# Substitutions in an antibody against an LptE family protein

The target, an LptE family protein from Lentisphaerota: MTMRLFHRHWRGLALLCCLAILPACYHWGTPEGRPDTSIAIAGIENETTEGALAVTMRQKLQEHFANQPGTSCDNRDGKSDYVLKVRLLPIRTAGVARSELRDKRAREDDANAYQTVLYRIELKAAYELFFSSDLEKPVLSREVVGTADLPRMHDRDIPFQAACRQAADDAARKIVADIFDQESLPLPPAP

The starting antibody's heavy and light variable domains: VH: EVQLLESGGGLVQPGGSLRLSCAASGFTFRYNNMGWVRQAPGKGLEWVSSIYDNSDVTYYADSVKGRFTISRDNSKNTLYLQMNSLRAEDTAVYYCAKFPIFKSGPDDGYWGQGTLVTVSS VL: DIQMTQSPSSLSASVGDRVTITCRASQYVSSSLNWYQQKPGKAPKLLIYSASNLQSGVPSRFSGSGSGTDFTLTISSLQPEDFATYYCQQSYDYPYTFGQGTKVEIK

The predicted pose of the binder on its target:
Amino acid sequence: MTMRLFHRHWRGLALLCCLAILPACYHWGTPEGRPDTSIAIAGIENETTEGALAVTMRQKLQEHFANQPGTSCDNRDGKSDYVLKVRLLPIRTAGVARSELRDKRAREDDANAYQTVLYRIELKAAYELFFSSDLEKPVLSREVVGTADLPRMHDRDIPFQAACRQAADDAARKIVADIFDQESLPLPPAP
Amino acid sequence: EVQLLESGGGLVQPGGSLRLSCAASGFTFRYNNMGWVRQAPGKGLEWVSSIYDNSDVTYYADSVKGRFTISRDNSKNTLYLQMNSLRAEDTAVYYCAKFPIFKSGPDDGYWGQGTLVTVSS
Amino acid sequence: DIQMTQSPSSLSASVGDRVTITCRASQYVSSSLNWYQQKPGKAPKLLIYSASNLQSGVPSRFSGSGSGTDFTLTISSLQPEDFATYYCQQSYDYPYTFGQGTKVEIK
């Protein structure tokens, strides 16, 4: 192992390792000692026409929760502090880039310049967060819109499905950010 | 408690412009989706525009698309509606609103009191 | 656009009466349906969200039900402060749309 290298190559740095004992260096991103948090992801209701999107959404939520310090994403087995419910609403597509290339005459050999339309896939996700002790009254009830760009609107081929997965990832990121970013998550009632 | 206070309404000629402001307090503004709803005199409610917490997702009613621009300043807890090319049918009380579901506590003020915009020659 | 149709457009009722207002969507809106109360000269107030969830601070005599396209707001025992106009609103897809309103008046 490299333990000996630490001692021999940086004796001055060994004294600097005393600075690595600084308080709160245990908690990445939350030095103020946020309580450890467990969240169970309940079933994800999928009202989109993309049948695999609920599985993708669960995977992306788990990834983003795992990136939060002191957070675990228990399935069902263990007790959790919170339960998260998510509902995916029908996908919306919107044209977001107009055909400035055809208006500006960028190139004459660009025969389909008026067809370079950028679309945005919008996945609206409504979510509710509950204390595990009270599944009747949500502590948070919000919605986010995950987005992804698609250069041209086509049927449900590979580029469209990839854009839907990107939109699900973006929605998951926003849900996790809403839950943990800079606001104290409401603490569960004491036993 | 949630409070929303609109300002910037008034009388304007057709083709003119107004900028509405909505000062928000009592909740974490930047994490909440906001919108504008209007009510013409003696008529029902009409949704105008929504803006999501990151400001990169905005929606507009067809009747205002291209003429109105919703924006927000999260550092000032303020929502804006820039209204250009105003028409007589834009005459209404404009409400600032927190959309569509809010559950971070009891709240008597999901909507502001409204500001009147009158578009008349 | 999803059209929202309320019935009735107005009604007269006495204190203590049970009042029922219906709202029909022209397309499926799941449970993304809200109910608002508006008194003259005032901003609307959220009563019910997601079809059946009572907003904090709203009296328990208010209840909502339904999903899909057919929704109902019920006031189990009308009180003097309940005389107002009631609106349903779908939040399923943009543009969000409101019903035309139901005015509840003193008999």

Residues are numbered sequentially along each chain, and antibody residues are marked heavy or light. All structures and binding changes here are computed predictions, and none is measured.

The site spreads across the target's strands and onto neighboring loops and a helix. In the starting model, heavy Y52, V57 and Y59 cover target E122 and E143 to V145, while heavy Y31 reaches D181 on the helix. The light chain meets target E47, R87, P90, R92 and K124. Each trial is compared with the parent sequence, the best design up to that point.

1. What comes of P to K at heavy position 100 with Y to Q at light position 94? The proline has no steady target contact, and the tyrosine's backbone hydrogen-bonds to target R92. The pair scores far below the parent sequence, and the model cannot place the antibody reliably. Losing proline's stiffness or tyrosine's bulk may reshape a binding loop.

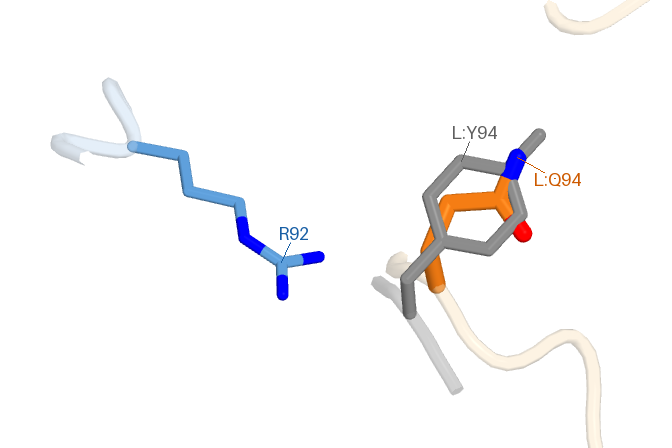
Light Y to Q at position 94 beside target R92, with the old side chain gray, the new one orange and the target blue. Only one of the repeated predictions is pictured each time, with dashes for its possible hydrogen bonds; the text counts only contacts that most of the models share.

2. How about F to H at heavy position 102 and K to F at heavy position 103? Heavy F102 has no lasting contact, while heavy K103 rests against target S141. This variant scores above the parent sequence and replaces it. The histidine hydrogen-bonds to target R87 and lies against L89 and A126, and the new phenylalanine covers V86, R87 and A126 to E128. Heavy R30 gains a salt bridge to target D181, though light Y96 loses its hydrogen bond to K124. Broader coverage of the strands probably helps, with neither substitution isolated.

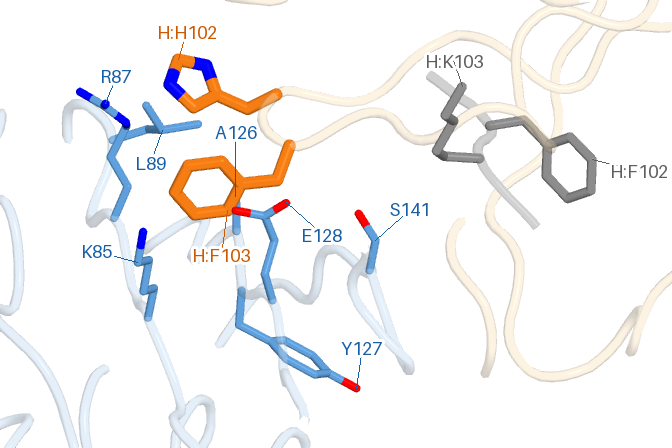
Heavy F to H at position 102 and K to F at 103, near target R87, L89 and A126 to E128.

3. What follows from D to K at heavy position 56 and Y to W at light position 92? The aspartate forms a salt bridge with target K174 and a backbone hydrogen bond with R120. The tyrosine lies against target P90 and hydrogen-bonds to E47 and, through its backbone, K124. The result scores far below the parent sequence, with no dependable placement. Lysine may repel K174, and tryptophan lacks the hydroxyl that likely reaches E47.

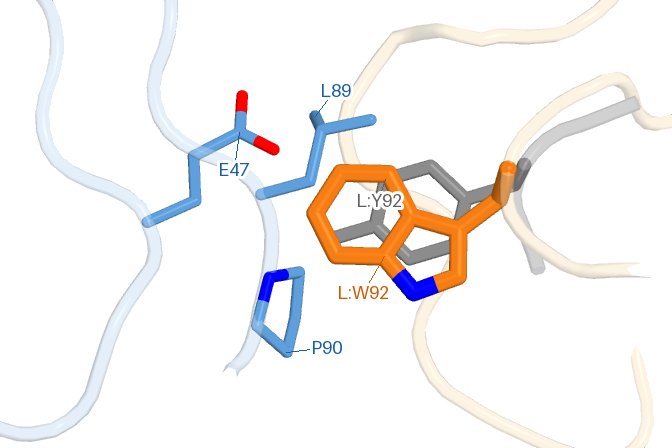
Light Y to W at position 92, with target E47, L89 and P90.

4. What does Y to K at light position 28 do? The tyrosine only grazes target E47. The variant scores about level with the parent sequence, which stays. Lysine makes no persistent contact, suggesting that a nearby opposite charge is not enough to secure a salt bridge.

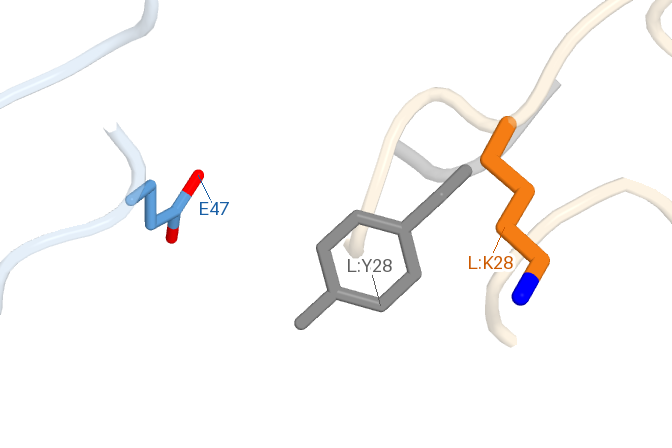
Light Y to K at position 28, beside target E47.

5. What about Y to Q at light position 92 and D to L at light position 93? The tyrosine contacts target E47, P90 and K124, and the aspartate pairs with target R92. Together they score far below the parent sequence, leaving the binding arrangement uncertain. Leucine cannot keep the salt bridge and glutamine offers proline no ring to lie against, so either could be responsible.

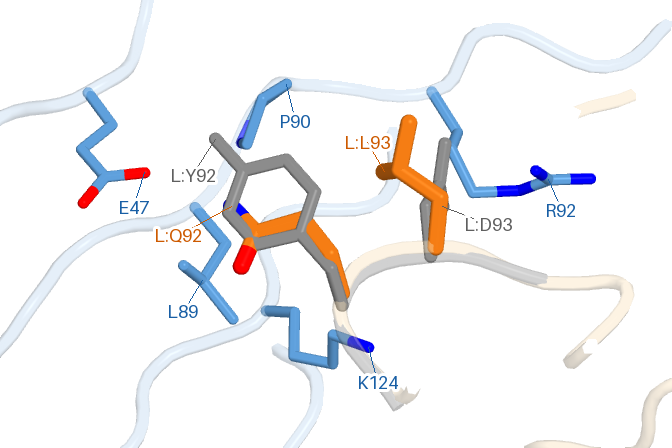
Light Y to Q at position 92 and D to L at 93, near target E47, P90 and R92.

6. How does Y to A at light position 96 fare? This tyrosine now just brushes target K124 and E143. Alanine scores far below the parent sequence, and no convincing complex emerges. Such faint contacts do not explain the drop. The ring may support neighboring loops where the heavy and light domains meet.

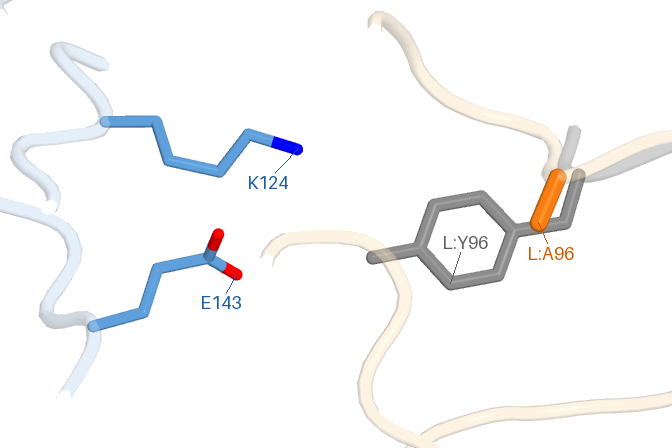
Light Y to A at position 96, with target K124 and E143.

7. And Y to R at light position 92 with Y to F at light position 96? The first tyrosine meets target E47, P90 and K124, and the second skims K124 and E143. Again the variant scores far below the parent sequence and lacks a reliable placement. Phenylalanine removes only a hydroxyl, while arginine brings positive charge near target K124. This is the third replacement of light Y92 to fare badly, though each had a partner.

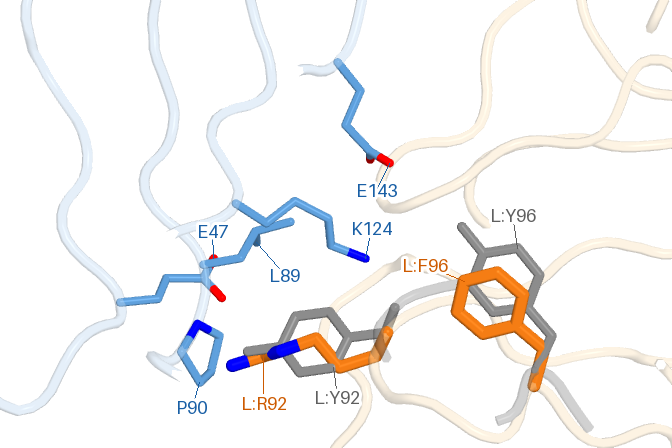
Light Y to R at position 92 and Y to F at 96, near target E47, P90 and K124.

8. What happens with V to D at heavy position 57 and Y to G at heavy position 59? The valine sits against target V145, while the tyrosine touches R92 and hydrogen-bonds to E122. The combination scores far below the parent sequence, without a trustworthy fit. Aspartate puts charge at a hydrophobic contact and glycine removes a whole side chain, both plausibly costly.

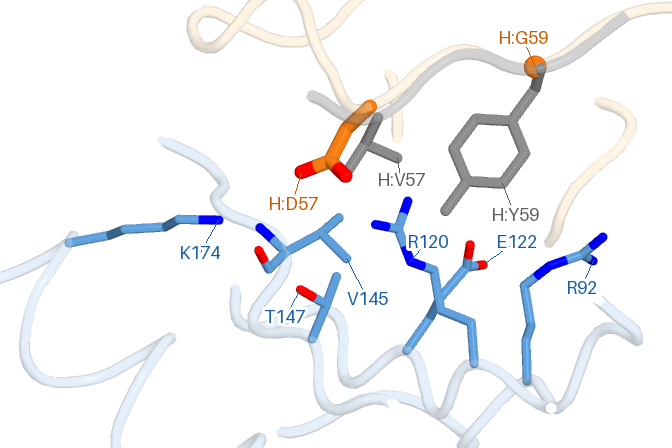
Heavy V to D at position 57 and Y to G at 59, with target R92, E122 and V145.

9. What is the effect of Y to F at heavy position 59 and F to Y at heavy position 103? The tyrosine bonds to target E122, and the phenylalanine covers V86, R87 and A126 to E128. Although only hydroxyls change, the pair scores far below the parent sequence and has no settled placement. Removing one probably breaks the E122 bond, and adding the other may crowd a close fit.

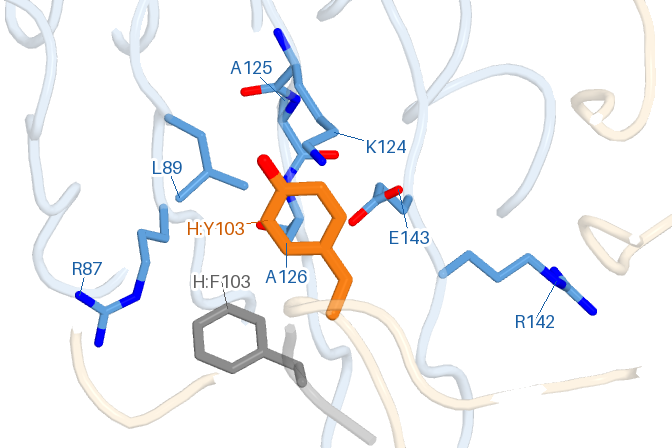
Heavy F to Y at position 103, among target R87, L89, A126 and E143.

10. Where do Y to H at heavy position 31 and S to G at heavy position 104 lead? The tyrosine touches target R142 and hydrogen-bonds to D181, and the serine grazes S141. The variant scores above the parent sequence and is carried forward. Histidine keeps those contacts and adds target D178, while glycine's backbone bonds to S141. Heavy R30 gains a bond to the D181 backbone, and the backbone of heavy H102 gains one to E143. Smaller residues may let both loops settle closer, though their contributions cannot be separated.

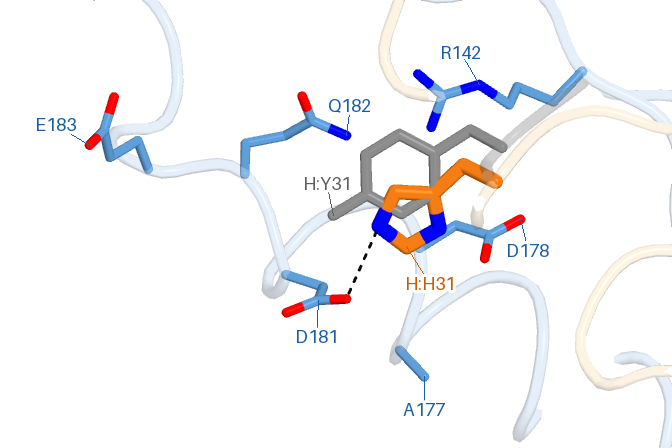
Heavy Y to H at position 31, with target R142, D178 and D181.

11. What of F to D at heavy position 103 and Y to N at light position 28? The phenylalanine lies across target R87 and A126 to E128, whereas the tyrosine hardly reaches E47. This scores far below the parent sequence, and the model finds no firm arrangement. Since light position 28 tolerated lysine, the aspartate is the likelier cause, giving up the ring and putting negative charge near target E128.

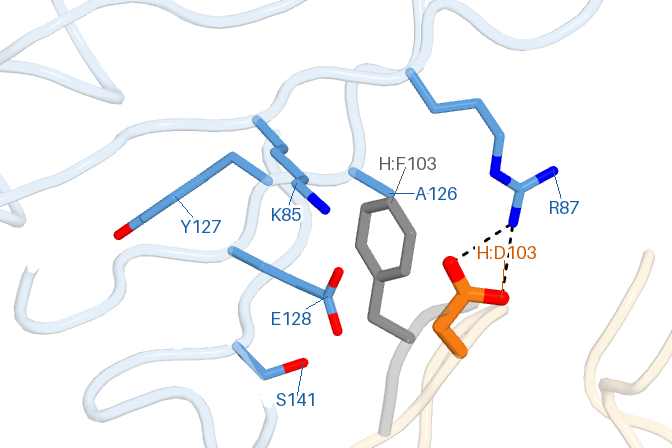
Heavy F to D at position 103, facing target R87 and A126 to E128.

12. What does S to Y at light position 91 bring? The serine's backbone hydrogen-bonds to target K124. Tyrosine scores below the parent sequence and keeps only a glancing contact there. Light Y92 picks up target L89, but heavy N33 loses its bond to the E143 backbone. The added bulk seems to shift both chains' contacts.

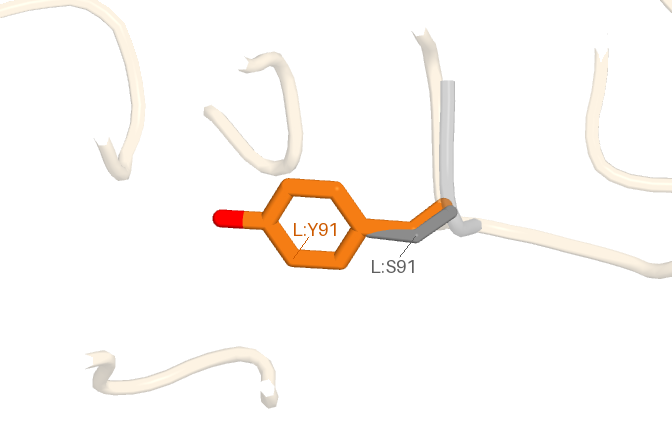
Light S to Y at position 91, with no target residue close enough to draw.

13. How do Y to K at heavy position 59 and Y to W at light position 96 turn out? The heavy tyrosine rests against and bonds to target E122, and the light one brushes K124 and E143. The pair scores below the parent sequence. Lysine forms a salt bridge with E122, and tryptophan grazes K124. Heavy D56 regains its bond to target R120, but heavy Y52 loses contact with V144 and light Y94 loses its bond to R92. The new charge pair apparently cannot offset the altered fit.

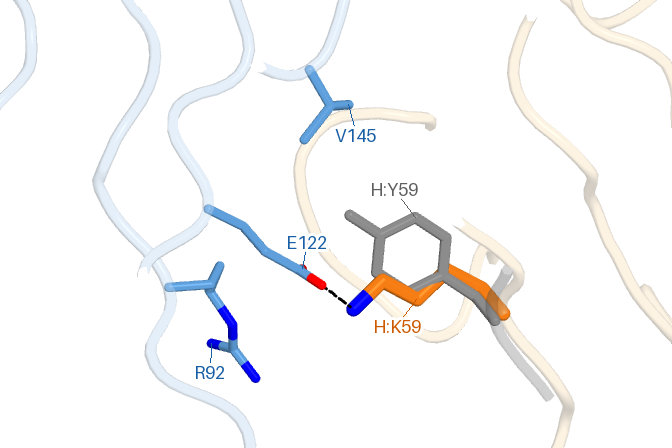
Heavy Y to K at position 59, near target R92, E122 and V145.

14. What results from F to R at heavy position 29? The phenylalanine has no consistent target contact. Arginine scores above the parent sequence and is kept, though it only skims target Q182. New hydrogen bonds join the heavy R30 backbone to target R142, heavy N32 to the E143 backbone, and heavy Y52 to K124. Heavy H31 lets go of R142 and D181. The benefit looks indirect, perhaps from a repositioned loop.

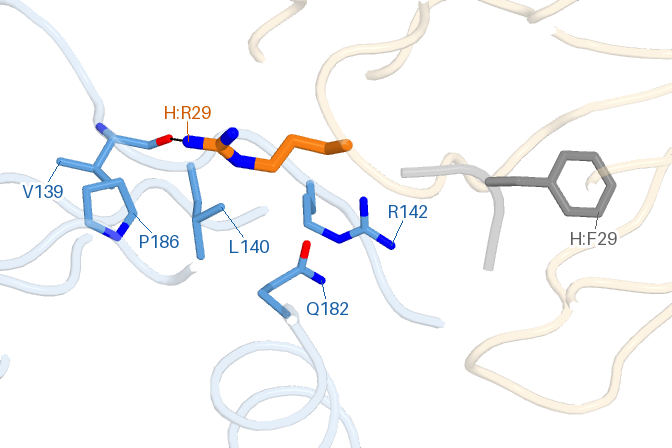
Heavy F to R at position 29, with target R142 and Q182.

The best design overall carries heavy R29, H31, H102, F103 and G104, with the light chain unchanged. It scores far above the start and has a confidently predicted interface.

Its sequence: VH: EVQLLESGGGLVQPGGSLRLSCAASGFTRRHNNMGWVRQAPGKGLEWVSSIYDNSDVTYYADSVKGRFTISRDNSKNTLYLQMNSLRAEDTAVYYCAKFPIHFGGPDDGYWGQGTLVTVSS VL: DIQMTQSPSSLSASVGDRVTITCRASQYVSSSLNWYQQKPGKAPKLLIYSASNLQSGVPSRFSGSGSGTDFTLTISSLQPEDFATYYCQQSYDYPYTFGQGTKVEIK

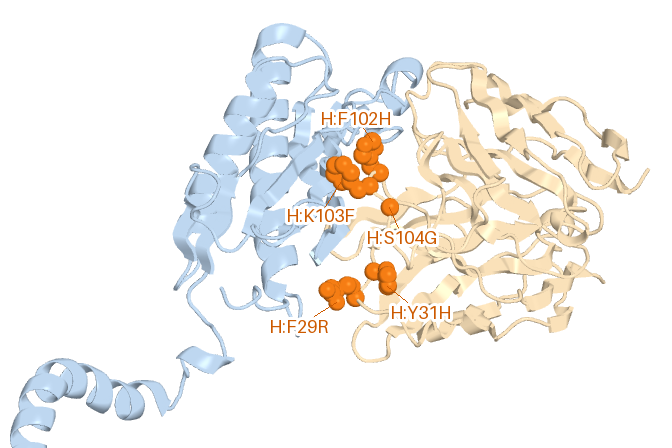
The final complex, with the target pale blue, the antibody pale orange and substituted side chains as orange spheres.

For this target, the predictions favor rings across the strands: a hydrogen-bonding histidine at heavy 102 by target R87, and phenylalanine at heavy 103 over A126 to E128. They also favor hydrogen bonds along target S141 to V145, made by heavy R30, N32, Y52, N54, S55, H102 and G104. Around these, the modelled interface uses hydrophobic heavy V57 against target V145, tyrosines at heavy 59 for E122 and light 92 for P90, and salt bridges from heavy R30 to D181 and light D93 to R92.

The predictions argue against bulk at light 91 and against cutting light Y96 down to alanine. Less certainly, since the evidence comes from paired substitutions, they discourage replacing heavy Y59, heavy F103 or light Y92, even with another aromatic residue.